A proline ends the chain of the target, a cupin domain-containing protein from Gulosibacter, and the starting nanobody met it backbone to backbone. Nearby lay strands that mixed acidic and hydrophobic side chains. Every structure and outcome here reflects a computed view of the interface, and none was measured in a lab.

Target sequence: MFEHPSVPAIQGTTATTHHKAADLPVPRELVPSEHAPSDGCEAGVTELGEFAGCEYGIWEMSTGVMHDTEAEELFVVLEGSATVEFLEPRSASIEIAPGSVVTFAAGTKTRWTVHSERLRKVYLAP

Starting nanobody: QVQLQESGGGLVQPGGSLRLSCAASGFISSLSVLSWVRQAPGEGREWVSGIRVSNGSTDYADSVKGRFTIARDNVKNTLYLLMDSLKSDDTAVYYCAKGHKAFGMSNLDAVSSWGQGTQVTVSS

The two are predicted to dock like this:
């Protein structure tokens, strides 16, 4: 009994894909207390794929406060509102809402305060 | 999903050295933390060491600090654990793990991918 295996796809060809990012499930987990001063803050990630040497996907965070050290990243906010404070290097905080497009330099230390029931973003990160 | 495969385990005498490798297949982004986690017979899993992909920063459990070194080869997409001054207490199955930076390096509940494990036995 022999099935011909397809010729392996050797070359990196980006397939056409479509995701309704606002509608996809993003399972959430508790953020550890060293990253979240208030109990109950949750976050989650649904990885969608790779594009141009970068991972892209959906990030979601519940209402609450979270600290992070950011990787190099670009994101677009789909839903919710938040304040992002820049702790190191210090600079003026930003208010983000649907349609906000933000880039982070790697190593930026942030504090996120999500005001809505959830904040959801599409991200791209090398 | 990233697939992780450990190798390099074995039998070694106390005071000896060993290098573990973990080959990753699939993309590891700068959002990732990579870890070594061990499980001794009859015990729960214990985080050993981690490395943050974005900047290469590392951390170690107190029990291995100064004896173990975590390193990553981005070109080969391979994580290493260099183990020196091994003790009988280091006997365990060692797992490679991948998680997201937002959940910390030592948070085993947030690991998204686990390897199959490689046995390290330290005995005379």
């Amino acid at each position: 009994m022999f099935e011909h295996p397809s010729v392996p796809a050797i070359q990196g060809t980006t397939a056409t894909t479509h995701h309704k990012a606002a509608d996809l499930p993003v399972p959430r987990e508790l953020v550890p207390s060293e990253h979240a001063p208030s109990d109950g803050c949750e976050a989650g990630v649904t990885e969608l794929g790779e594009f141009a040497g970068c991972e892209y996907g959906i990030w979601e965070m519940s209402t609450g406060v979270m600290h992070d050290t950011e990787a190099e990243e670009l994101f677009v906010v789909l839903e919710g509102s938040a304040t992002v404070e820049f702790l190191e290097p210090r600079s003026a905080s930003i208010e983000i809402a649907p349609g906000s497009v933000v880039t982070f330099a790697a190593g930026t230390k942030t504090r996120w305060t999500v005001h809505s029931e959830r904040l959801r973003k599409v991200y791209l990160a090398p | 999903q990233v697939q992780l495969q450990e190798s390099g385990g074995g039998l070694v005498q106390p005071g000896g050295s060993l290098r573990l490798s973990c080959a990753a297949s699939g993309f590891i982004s700068s959002l990732s933390v990579l870890s070594w986690v061990r499980q001794a017979p009859g015990e729960g899993r214990e985080w050993v060491s981690g490395i943050r992909v974005s900047n290469g920063s590392t951390d170690y459990a107190d029990s291995v600090k100064g004896r173990f070194t975590i390193a990553r080869d981005n070109v080969k997409n391979t994580l290493y654990l260099l183990m020196d001054s091994l003790k009988s207490d280091d006997t365990a199955v060692y797992y490679c793990a991948k998680g997201h930076k937002a959940f910390g390096m030592s948070n085993l509940d947030a690991v998204s991918s686990w390897g199959q494990g490689t046995q390290v036995t330290v005995s005379s």

Numbering is sequential along each chain and follows no antibody scheme. The nanobody initially made contact through two of its binding loops, CDR1 and CDR3. Each mutant was built from the best design so far, the current lead, and compared with it.

## Mutant 1: S30F and A102S

The binder's S30 hydrogen-bonded to the backbone of that terminal proline, P126, while its A102 grazed target V31, P32, H35, W59 and M66. With S30F and A102S introduced, the predicted verdict for binding was severe impairment. No reliable pose emerged. A phenyl ring may have crowded the target's chain end, but neither change was tested alone.

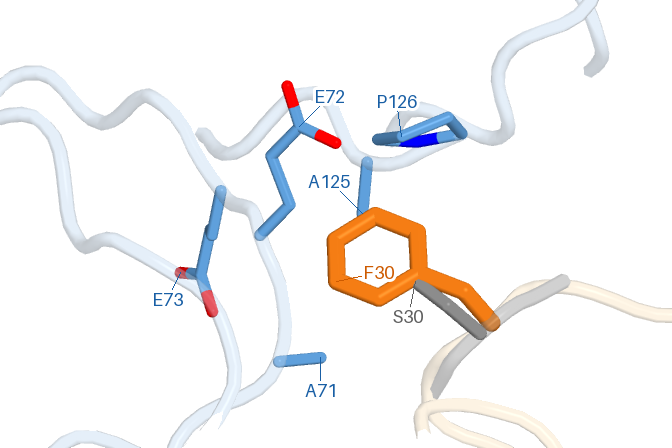
S30F overlaid on the earlier pose near target A71, E73 and P126, with the old side chain gray, the new one orange and target residues blue. Only one of the repeated predictions is pictured each time, with dashes for its possible hydrogen bonds; some don't hold up in repeat predictions, and the text doesn't count them.

## Mutant 2: L108P and D109N

In CDR3, L108 had no lasting contact and D109 only brushed target E29. Once L108P and D109N were engineered in, the target was predicted to find the nanobody a tighter partner, and both were carried forward. Contacts at these positions stayed the same and did not explain the gain, though removing a negative charge near an acidic surface may have helped.

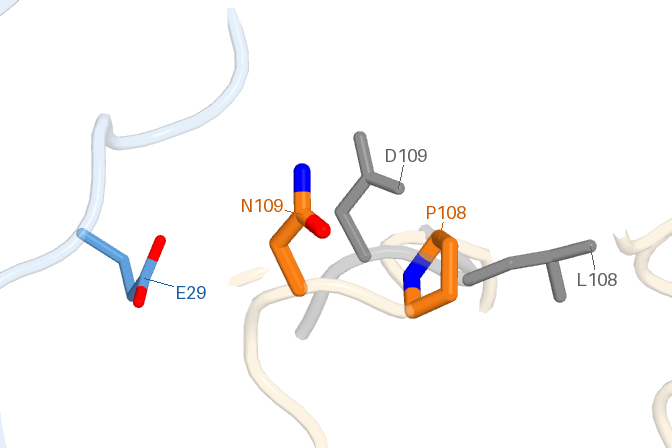
D109N and L108P, shown with target E29.

## Mutant 3: F27Y and S30N

The binder's F27 rested against target E50, G53, C54, E55 and P126, and its S30 held the P126 backbone. In simulations of the complex, the F27Y and S30N mutant was predicted to bind far less favorably than the current lead. It could not be placed with confidence. Perhaps the snug site around the ring had no room for tyrosine's hydroxyl, although the pairing left the cause open.

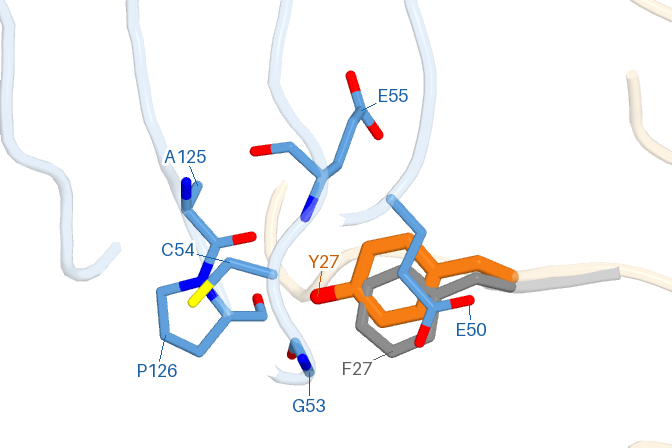
F27Y superimposed on the earlier pose, among target E50, G53, C54, E55 and P126.

## Mutant 4: R52I and A102L

R52, in CDR2, made no stable contact, while binder A102 now lay against target W59. With R52I and A102L, predicted binding stayed about where it was, and neither change was kept. I52 also found no partner. The leucine reached target V31, H35 and M66, but binder H100 lost target W59 and binder K101 lost its salt bridge to target E70, so gains and losses may have cancelled.

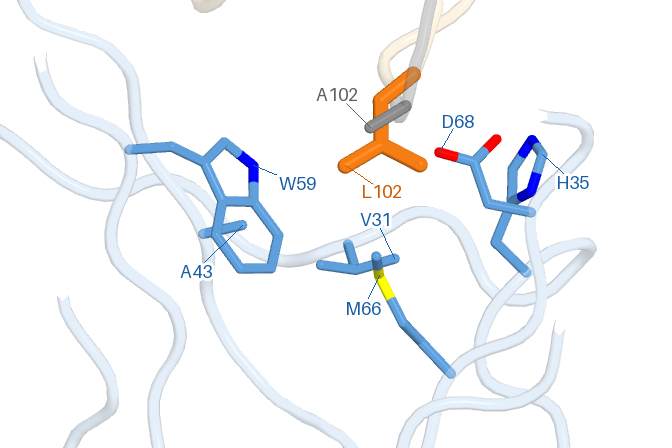
A102L beside target V31, H35, W59 and M66.

## Mutant 5: R52I and S54F

Neither R52 nor its CDR2 neighbor S54 touched the target consistently. Judged against the current lead, the computed effect of R52I with S54F was an improvement, and both were retained. I52 still made no steady contact, but F54 settled against target T69, E70, A71 and A106. The pose shifted, and among other gains and losses, binder H100 acquired a hydrogen bond to target E55. The ring probably helped by covering surface beyond serine's reach, though a contribution from I52 could not be excluded.

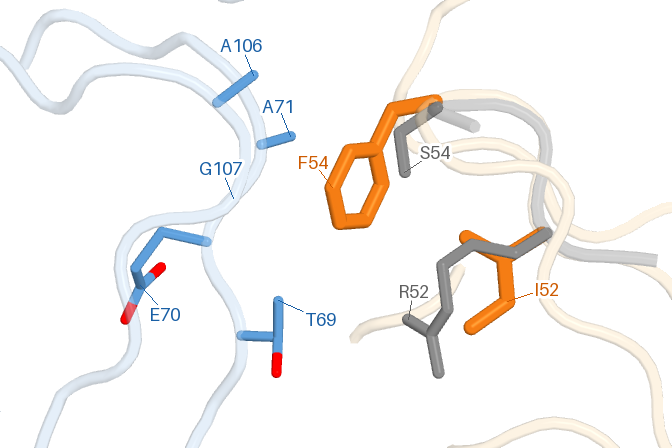
S54F and R52I, with target T69, E70, A71 and A106.

## Mutant 6: S30N and A102I

Binder S30 still bonded to target P126, and binder A102 now leaned on target V45. For S30N with A102I, the modelled verdict was essentially no change, so the current lead stood. N30 kept the backbone bonds and I102 met target H35, M66 and D68, while contacts elsewhere were traded, including the loss of H100's bond to target E55. That asparagine was tolerated here suggested F27Y had been the trouble in mutant 3.

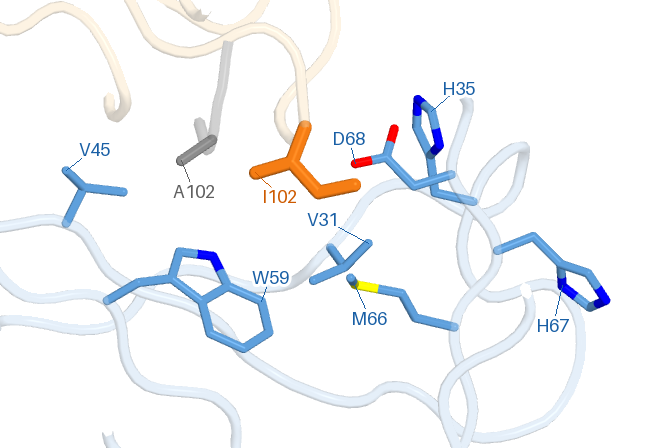
A102I near target H35, V45, M66 and D68.

## Mutant 7: S29K and K101S

Binder S29 hydrogen-bonded to target E55. Binder K101 formed a salt bridge with target D68 and a hydrogen bond to the T69 backbone. S29K and K101S together were predicted to make the nanobody a much looser partner. No dependable pose remained. Lysine might have been too long for the serine's niche despite its suitable charge, the lost salt bridge might have mattered, or both.

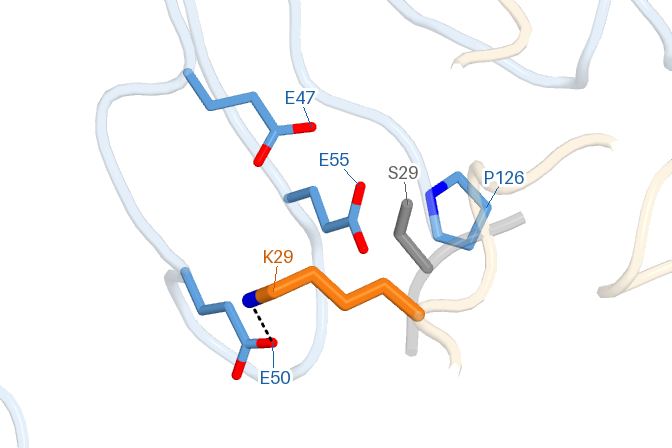
S29K, with target E47, E50, E55 and P126.

## Mutant 8: H100L and N107H

Binder H100 sat on target V45 and E47 and hydrogen-bonded to E55 and Y123, whereas binder N107 skimmed target E29. In the modelled complex, the H100L and N107H mutant was expected to bind less favorably than the current lead. H107 remained peripheral, and L100 kept the packing without the hydrogen bonds. Leucine's lack of polar side-chain atoms was a plausible cause, although neighboring contacts also rearranged.

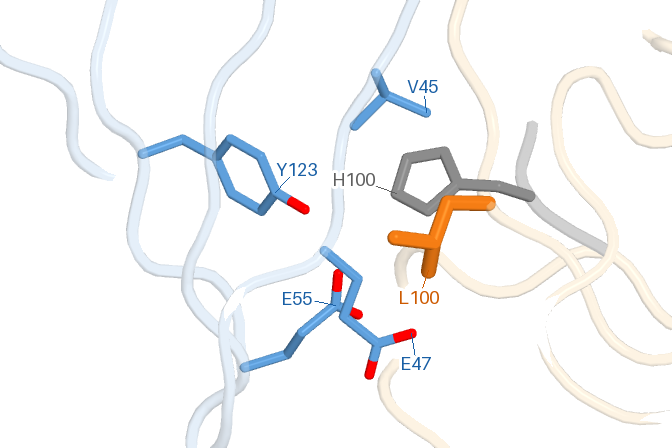
H100L among target V45, E47, E55 and Y123.

## Mutant 9: K98Y

K98, at the base of CDR3, formed a salt bridge with target E47. With K98Y alone, predicted binding went down sharply. The complex had no convincing pose, most likely because a bulky, neutral ring could not replace a flexible, positive side chain opposite the glutamate.

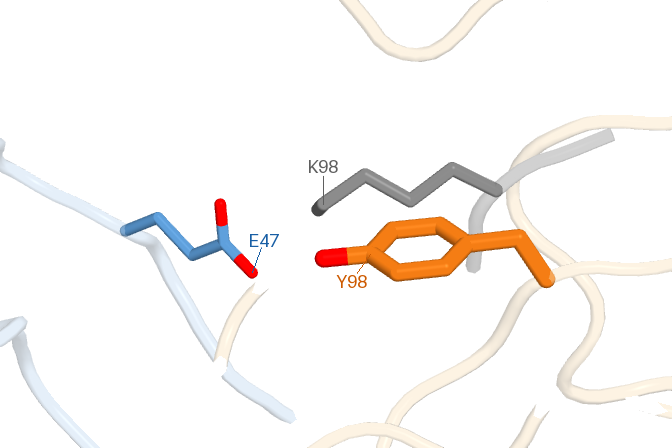
K98Y, shown with target E47.

## Mutant 10: G104W

G104, also in CDR3, had no side chain and no persistent contact. The predicted effect of G104W, relative to the current lead, was an improvement, and it was carried forward. The tryptophan lay against target V31, P32, H35 and M66 and hydrogen-bonded to H35. An indole offers a broad nonpolar face and a hydrogen-bond donor, which apparently suited this largely hydrophobic patch.

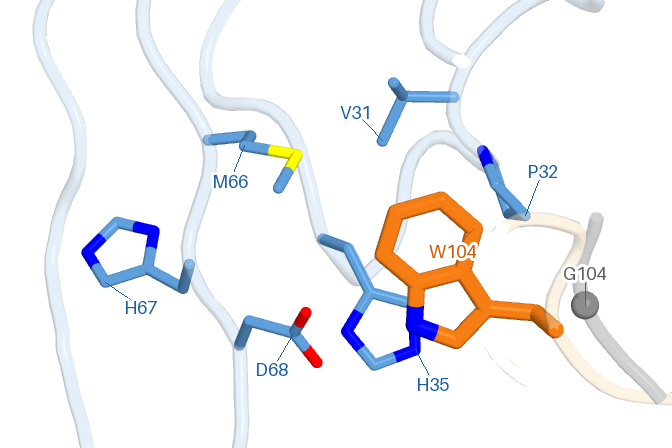
G104W beside target V31, P32, H35 and M66.

## Mutant 11: L31F and S112G

Binder L31 nestled against target E55, Y123 and A125, while binder S112 had no regular partner. When L31F and S112G were introduced, the computed verdict for binding was impairment. F31 exchanged target E55 for A71 and E73, binder F54 lost target A106, and G112 stayed unengaged. The larger ring may have disturbed nearby packing, or glycine may have loosened the loop.

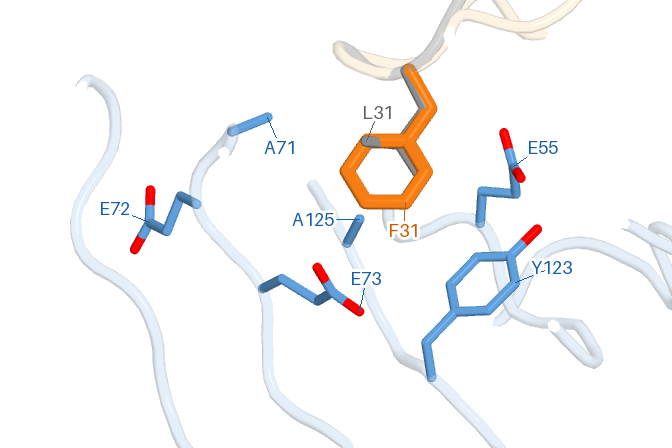
L31F near target E55, A71, E73, Y123 and A125.

## Mutant 12: S29F

Binder S29 both touched and hydrogen-bonded to target E55. With S29F built in, the target was expected to find the nanobody a far looser partner. No trustworthy pose was found. As with the lysine in mutant 7, a large side chain had replaced serine, suggesting that this position needed something small and polar.

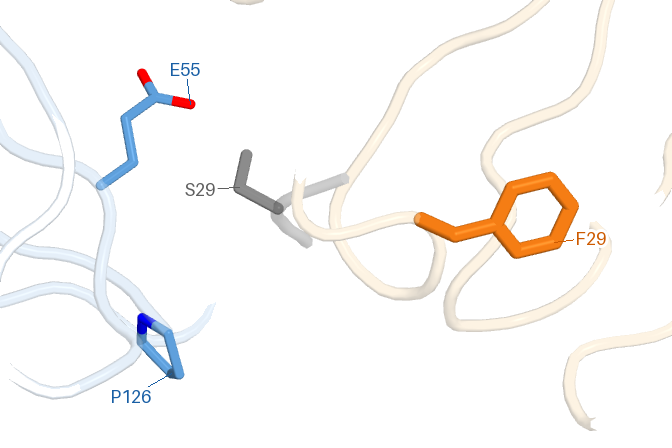
S29F laid onto the earlier pose, with target E55 and P126.

## Mutant 13: F103H

The binder's F103 covered target E29, G44 and V45. In simulations, the F103H mutant was predicted to bind less favorably than the current lead. Histidine made only glancing contact with target E29 and V45, so its smaller, more polar ring probably covered this surface less well.

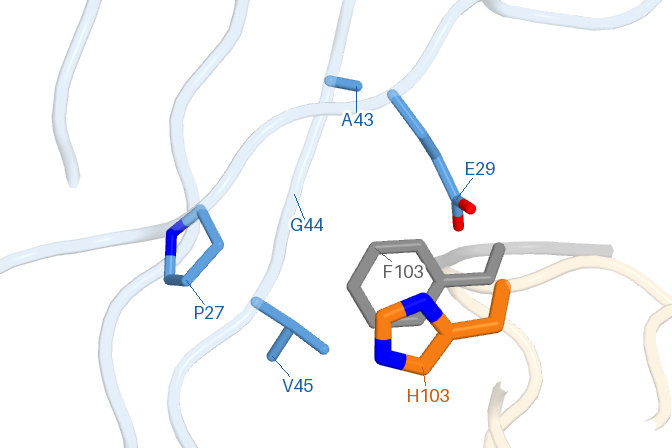
F103H near target E29, A43, G44 and V45.

## Mutant 14: H100L

H100L was now tried alone, replacing the histidine that bonded to target E55 and Y123. Against the current lead, its predicted effect on binding was a large reduction. Leucine still touched target V45 and E47, but the hydrogen bonds vanished, and binder L31 and A102 lost some packing. This supported the inference from mutant 8 that hydrophobic contact alone was insufficient here.

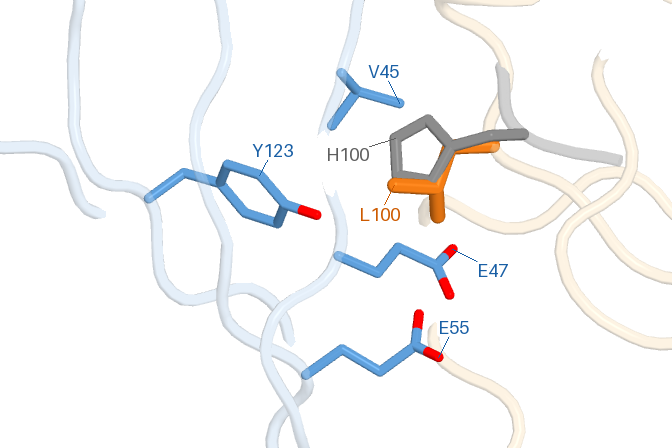
H100L, with target V45, E47, E55 and Y123.

## Mutant 15: F54P

Binder F54 lay across target T69, E70, A71 and A106. With F54P, computed binding fell steeply. Proline held none of those contacts. This fitted the idea that the ring had driven the gain in mutant 5, although proline might also have distorted CDR2.

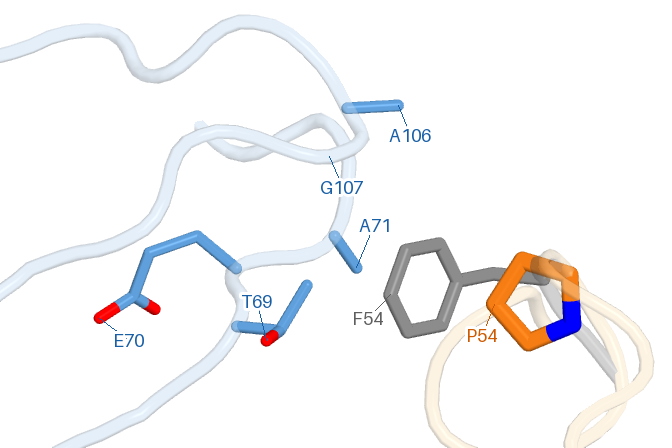
F54P beside target T69, E70, A71 and A106.

## What the target wanted

The best design overall was mutant 10, carrying R52I, S54F, G104W, L108P and D109N. It was predicted to bind far better than the starting nanobody, and its interface was modelled with confidence.

Final nanobody: QVQLQESGGGLVQPGGSLRLSCAASGFISSLSVLSWVRQAPGEGREWVSGIIVFNGSTDYADSVKGRFTIARDNVKNTLYLLMDSLKSDDTAVYYCAKGHKAFWMSNPNAVSSWGQGTQVTVSS

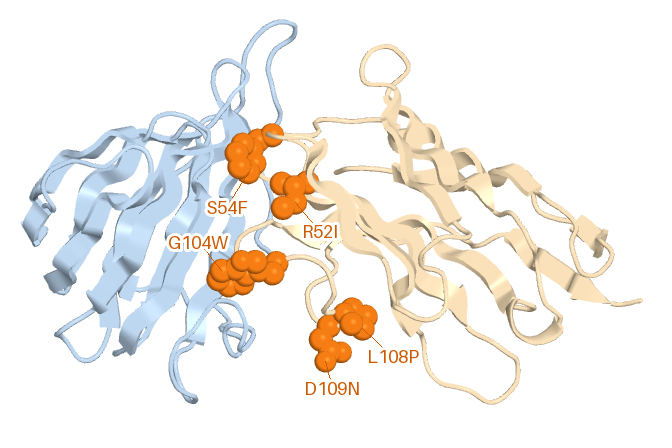
The whole final complex, with the target pale blue, the binder pale orange and side chains that differ from the start as orange spheres.

The predictions favored a binder that answered the target's acidic residues with well-placed polar groups: K98 opposite target E47, a small serine at 29 against target E55, and H100 bonding to target E55 and Y123. Binder K101 paired with target D68, though it was never changed alone. Around these, the models preferred large hydrophobic rings, with F54 on the target's T69 to A71 stretch, F103 over target G44 and V45, and W104 on the patch around target H35. Paired changes suggested keeping binder F27 and L31 as well, while position 30 tolerated asparagine and 102 accepted larger aliphatic side chains without net gain.

The predictions argued against bulk at binder position 29 and possibly 30, against giving up the charge at 98 or the hydrogen bonds at 100, and against trading the phenyl rings at 54 and 103 for smaller side chains.